A methionine at the very start of the target chain lies in the binding site, along with a helix-borne leucine and several acidic residues. The target is a type II toxin-antitoxin system VapC family toxin from a Euryarchaeota archaeon, and the binder is a 71-residue minibinder. All structures and effects on binding here are computed, and none has been tested by experiment.

Target sequence: MKTFDSWAWIEYLKGSKAGAIVRAMVESDEVLSTPAVCLAEIKGKYLSEGRDPEDPLRFVKSRTSIIDVDAGVAEEAADLKFDHGLHMVDALVLACARTLAADLVTGDRHFRGIDGVVMLES

Starting binder: QSKLSEEEFEVLEKEFLALFRKTKKQNLVSISKVQQEFIKELRASGDYSREEIKELGERIKEKAKEEIKKQ

Computed backbone of the complex, before any changes:
């Protein structure tokens, strides 16, 4: 199973070079999940650009399962934030992937060198 | 420390497939949803290592994909 963060989804949606790598996974038979907090980040980016987020959010929810931030995820995120010096949102994203023993797919350099992260290059 | 035996994996795979077969739609998203709940329960038990759960996740994913192809 792969977990996509907002970085991976945004590159996919805008059709960048890194987004083509993400698209190959989206169009494959790969089993995907998305942290719920990443829906907020995707929506926020569209709203800040004056764009309608409805179609991209519908697609993400139709192609992946959504991982909720429950108490267990939140507590693990604190440990990951402390251990890796991550910002809170990044720590929550990593915790969501970790609860499923899934690899996190991202190009956010803050995750570089963390076990269980597939780094995309931009 | 201890790795799951093949027989132990097969028991867990059968339990997962029983849950998956109860879903109304059997597609990649329903695999993801059922796998999410199944793995979450196994982690909460404390009986399995991260490596064991990761291996199980790949096995049940492939079994569920095979189930879809039979339909």
């Amino acid at each position: 199973m792969k977990t996509f963060d907002s970085w991976a989804w945004i590159e996919y949606l805008k059709g960048s070079k890194a987004g083509a790598i993400v698209r190959a996974m989206v169009e494959s038979d790969e089993v995907l999940s998305t942290p719920a907090v990443c829906l907020a980040e995707i929506k926020g980016k569209y709203l800040s650009e004056g764009r309608d987020p409805e179609d991209p959010l519908r697609f993400v929810k139709s192609r992946t399962s959504i991982i909720d931030v429950d108490a267990g995820v939140a507590e693990e995120a604190a440990d990951l934030k402390f251990d890796h010096g991550l910002h809170m949102v990044d720590a929550l994203v990593l915790a969501c992937a970790r609860t499923l023993a899934a690899d996190l797919v991202t190009g956010d350099r803050h995750f570089r060198g963390i076990d269980g992260v597939v780094m995309l290059e931009s | 420390q201890s790795k799951l035996s093949e027989e132990e994996f097969e028991v867990l795979e059968k339990e997962f497939l029983a849950l998956f077969r109860k879903t109304k739609k059997q597609n990649l998203v329903s695999i993801s949803k059922v796998q999410q709940e199944f793995i979450k329960e196994l982690r909460a038990s404390g009986d399995y290592s991260r490596e064991e759960i990761k291996e199980l996740g790949e096995r049940i994913k492939e079994k569920a994909k095979e189930e879809i192809k039979k339909q």

The binder meets the target through helices 2 and 3. Each variant is compared with the reference, the best design so far. Residues belong to the binder unless marked as the target's.

Q: E8, in helix 1, has no lasting contact with the target. Estimate whether E8->Q improves, impairs, or maintains binding.

A: Likely impairs. Q8 makes no contact either. Q36 and R43 lose hydrogen bonds to the target, but nothing at position 8 explains why.

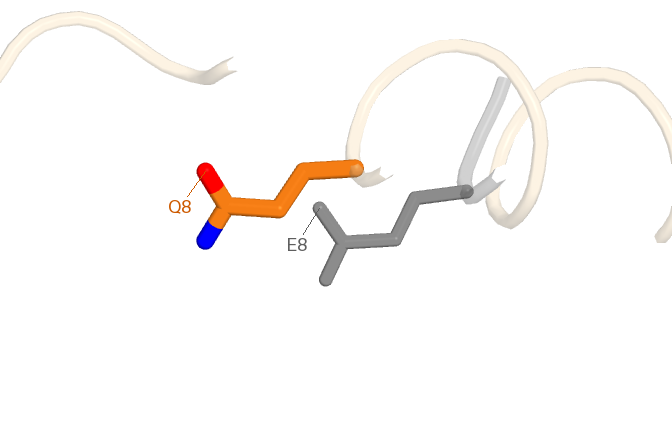
E8->Q, with the old side chain gray and the new one orange; target residues, blue in close-ups, are too distant to appear. Throughout, dashed lines are the polar contacts of just the one model drawn; some don't hold up in repeat predictions, and the text doesn't count them.

Q: I39, in helix 2, rests against target L100. What does I39->L do to predicted affinity?

A: Reduces it. Leucine still meets target L100, but polar contacts rearrange at Q36, R43 and R50. Moving the side chain's branch point may alter how the helix sits.

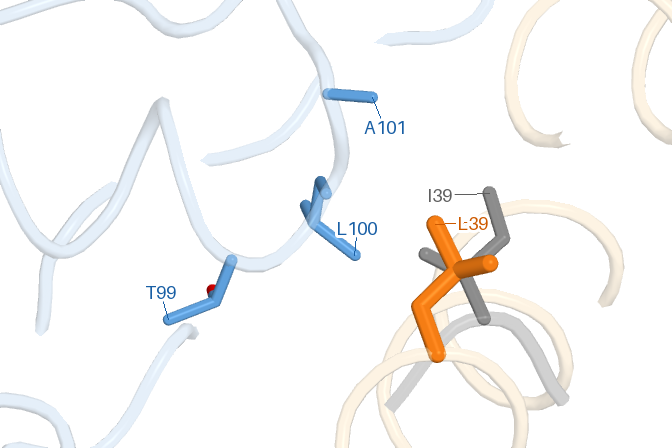
I39->L beside target T99, L100 and A101.

Q: Q35, in helix 2, lies against target M1. Is modeled binding preserved, improved, or reduced following Q35->M?

A: Greatly improved, and this variant becomes the reference. M35 touches both M1 and L100 of the target. A flexible, nonpolar side chain probably suits this greasy patch better than an amide, outweighing the loss of S32's hydrogen bond to the target backbone.

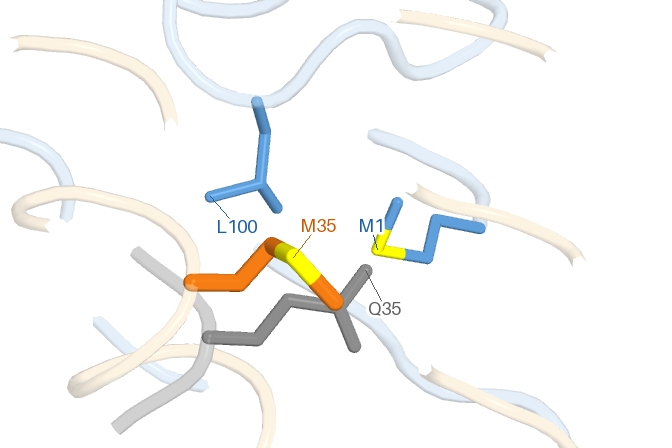
Q35->M with target M1 and L100.

Q: K61, in helix 3, touches target M1 and V31 and forms a salt bridge with target E30. Should I expect K61->F to leave binding intact, or change it?

A: Expect a change, much for the worse. The ring keeps only target M1, with which M35 and E58 both lose contact. Lysine seems to fit because it combines a slim hydrocarbon stem with a charged tip.

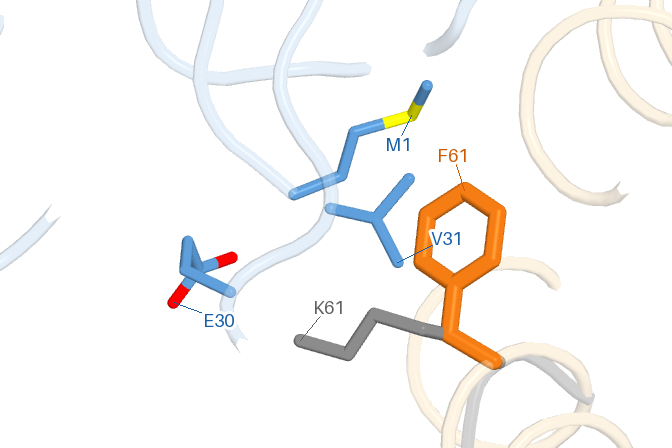
K61->F with target M1, E30 and V31.

Q: K54, in helix 3, forms a salt bridge with target D103. Give a verdict on K54->Q: tighter, looser, or same predicted binding?

A: Much looser. Glutamine settles against target A101 and the bridge disappears. Contacts gained along helix 2 apparently cannot make up for the missing charge pair.

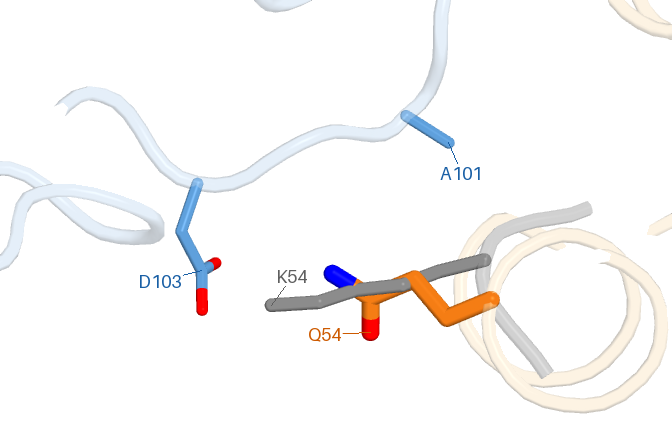
K54->Q near target A101 and D103.

Q: K65, in helix 3, lies against target D29 and pairs with its charge. Estimate whether K65->R improves, impairs, or maintains binding.

A: Likely impairs, and badly. Arginine keeps these interactions and hydrogen-bonds to the backbone of target D29, so the contacts do not explain the drop.

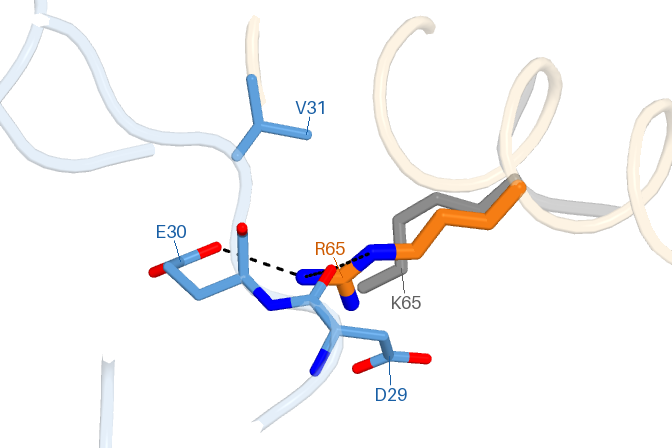
K65->R with target D29, E30 and V31.

Q: Q36, in helix 2, hydrogen-bonds to target S65 and touches target L100. What does Q36->V do to computed affinity?

A: Reduces it. Valine touches both residues but cannot form the hydrogen bond. The binder shifts, and L28 and V29 lose contacts, suggesting that the longer, polar side chain helps position helix 2.

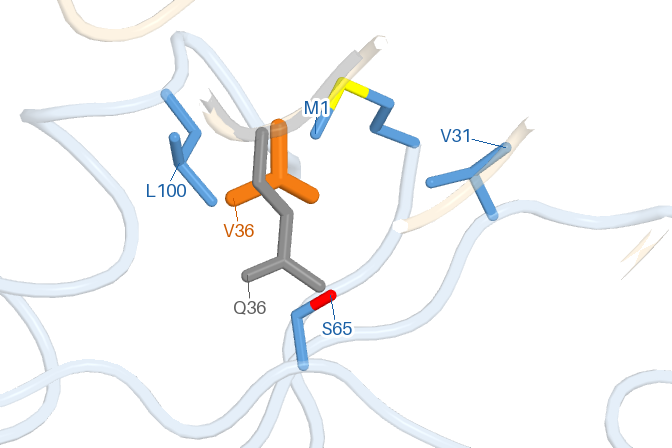
Q36->V, with the old binder overlaid on the new pose, beside target M1, V31, S65 and L100.

Q: S32, in helix 2, also hydrogen-bonds to target S65. Is predicted binding preserved, improved, or reduced following S32->A?

A: Improved, and the change joins M35 in the reference. Alanine only grazes target V31, L32, S65 and L100, while Q36 moves its hydrogen bond from target S65 to target T99. These largely nonpolar surroundings may prefer a methyl group to a hydroxyl.

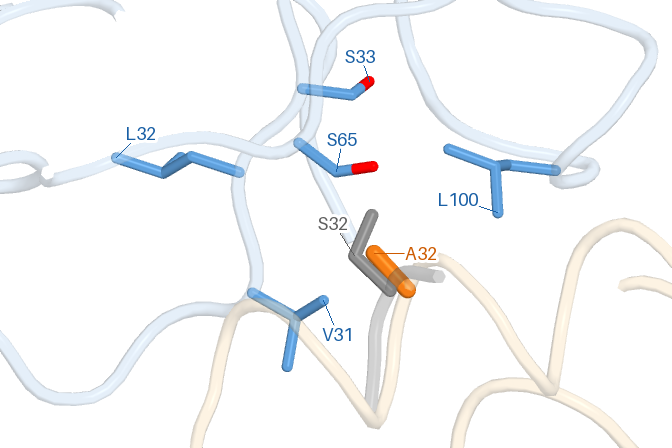
S32->A among target V31, L32, S33, S65 and L100.

Q: K61 still lies across target M1 and V31 and pairs with target E30. Should I expect K61->E to leave binding intact, or change it?

A: Expect a change for the worse. Glutamate keeps the packing and hydrogen-bonds to the backbone of target M1, but E58 loses its own bond there. Trading attraction to target E30 for repulsion probably contributes.

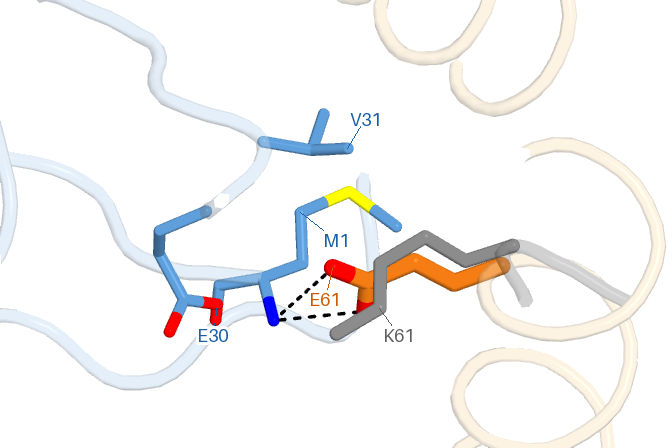
K61->E with target M1, E30 and V31.

Q: K54 remains paired with target D103. Give a verdict on K54->Y: tighter, looser, or same modeled binding?

A: Much looser. Tyrosine touches target A101 and hydrogen-bonds to target D103, while M35 and Q36 lose contacts. As with glutamine, a neutral side chain seems a poor substitute for the positive charge.

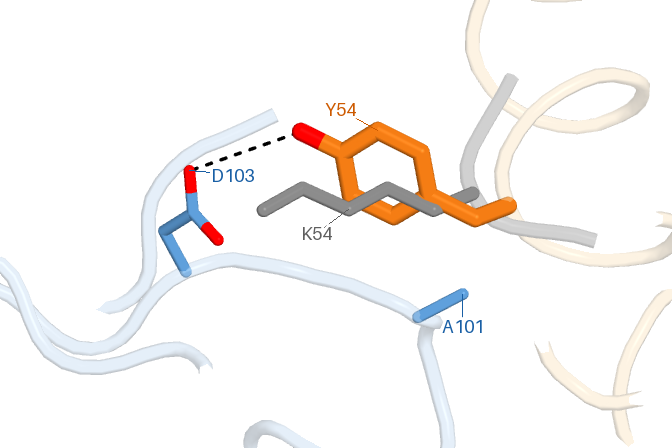
K54->Y near target A101 and D103.

Q: I39 still rests on target L100, now with M35 and A32 in place. Estimate whether I39->L improves, impairs, or maintains binding in this setting.

A: Likely impairs, this time severely. Leucine keeps its contact, but M35 comes off target L100 and Q36 loses its bond to target T99. In both settings, isoleucine's shape appears to support contacts made by its neighbors.

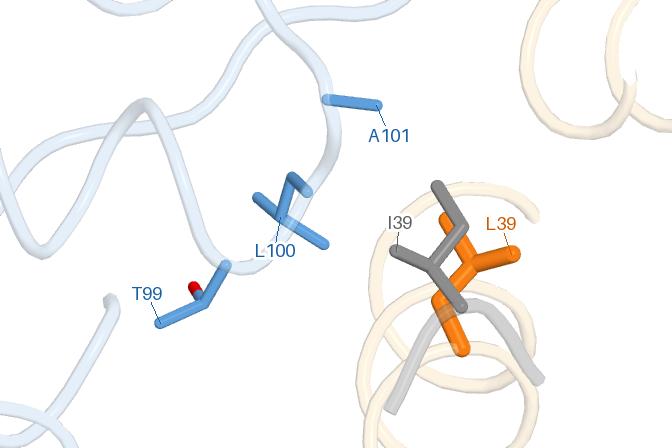
I39->L with target T99, L100 and A101.

Q: R50, in helix 3, forms a salt bridge with target D115 and presses against the similarly charged target R98. What does R50->E do to predicted affinity?

A: Raises it, and E50 is carried into the reference. Glutamate has no persistent target contact, and R43 loses its salt bridge to target E76. Relief of the repulsion from target R98 plausibly outweighs the lost bridges.

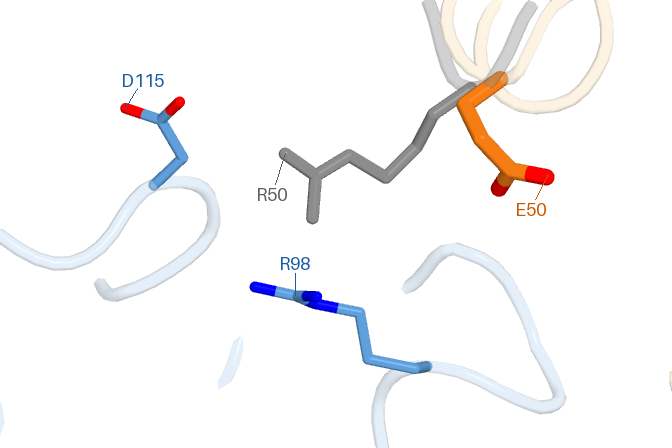
R50->E with target R98 and D115.

Q: K33, in helix 2, just brushes target S65. Is computed binding preserved, improved, or reduced following K33->N?

A: Roughly preserved, so the reference stands. Asparagine hydrogen-bonds to target S65, while Q36 slips off target L100. The new bond may be worth little if it merely replaces one to water.

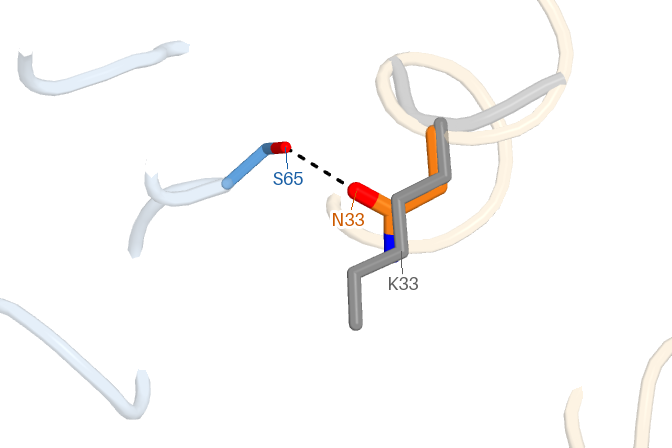
K33->N beside target S65.

Q: R43, in helix 2, hydrogen-bonds to the backbone of target R98. Should I expect R43->S to leave binding intact, or change it?

A: Expect a large change for the worse. Serine has no stable hold on the target, M35 loses target L100, and Q36 loses target T99. Arginine's reach probably anchors this stretch of helix.

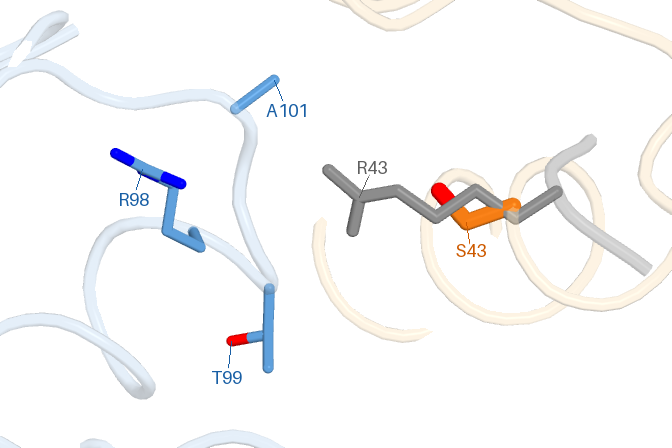
R43->S with target R98, T99 and A101.

Q: K33 has only its glancing contact with target S65. Give a verdict on K33->Q: tighter, looser, or same predicted binding?

A: About the same, and the change is not kept. Glutamine skims target S65 just as lightly, suggesting that the charge matters little here.

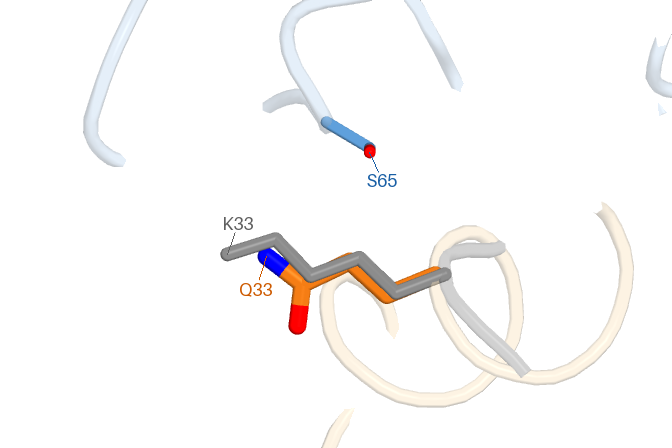
K33->Q beside target S65.

Q: K33->T puts a short, branched side chain where lysine brushes target S65. Estimate whether it improves, impairs, or maintains binding.

A: Likely maintains, and K33 stays. Threonine hydrogen-bonds to target S65, as asparagine does, again without clear benefit. The position appears to lie at a tolerant edge of the interface.

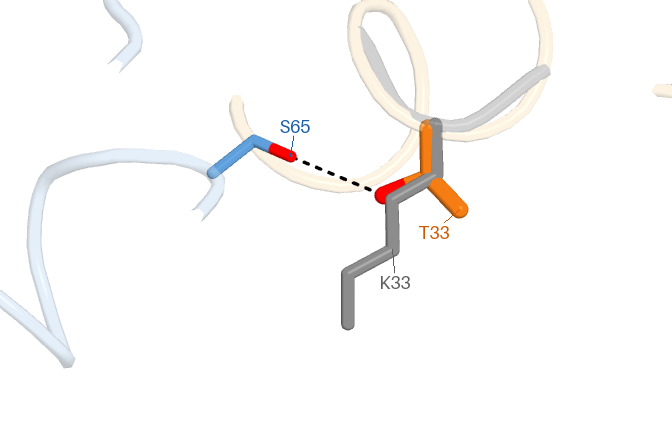
K33->T beside target S65.

Q: K61 touches target M1 and V31 and bridges to target E30. What does K61->R, which keeps the charge, do to modeled affinity?

A: Reduces it. Arginine retains the packing, but the salt bridge and E58's bond to target M1 are lost, as with phenylalanine and glutamate. Lysine's geometry seems to matter as well as its charge.

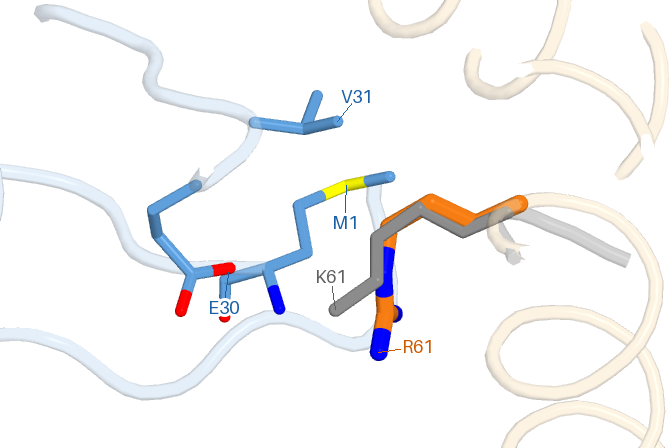
K61->R with target M1, E30 and V31.

Q: L28, in helix 2, leans on target D29. Give a verdict on L28->R: tighter, looser, or same predicted binding?

A: Looser. Arginine keeps that contact and hydrogen-bonds to the backbone of target S28, but comes close to target R63. This repulsion may account for the result, together with the loss of K65's bond to the backbone of target D29.

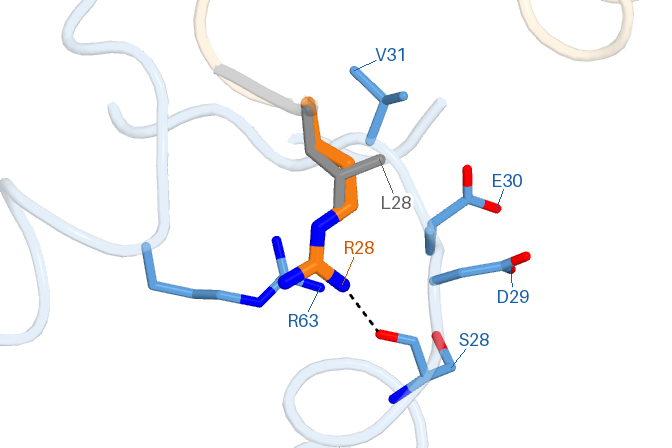
L28->R with target S28, D29, E30, V31 and R63.

The best design overall carries Q35->M, S32->A and R50->E. It is predicted to bind far better than the starting binder, and its interface is modeled with confidence.

Final binder: QSKLSEEEFEVLEKEFLALFRKTKKQNLVSIAKVMQEFIKELRASGDYSEEEIKELGERIKEKAKEEIKKQ

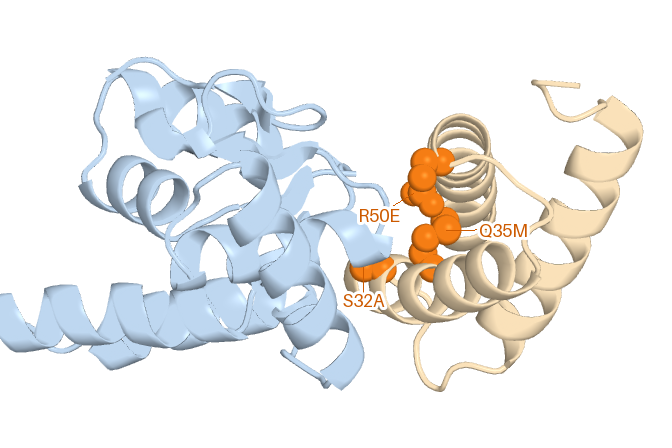
The final complex, with the target pale blue, the binder pale orange and side chains that differ from the start as orange spheres.

For this target, the predictions favor a nonpolar center on helix 2: methionine at 35 spanning target M1 and L100, isoleucine at 39 against target L100, and a small alanine at 32. Long polar side chains appear to steady it, with Q36 bonding to target T99 and R43 to the backbone of target R98. V29 and I31 add packing, though neither is varied here, and position 33 accepts several polar residues.

On helix 3, the predictions favor lysines at 54, 61 and 65, facing target D103, E30 and D29 respectively, with E58 bonded to the backbone of target M1. They disfavor arginine next to target R98 or R63, short side chains at 36 and 43, and even the conservative swaps of leucine at 39 or arginine at 61 and 65.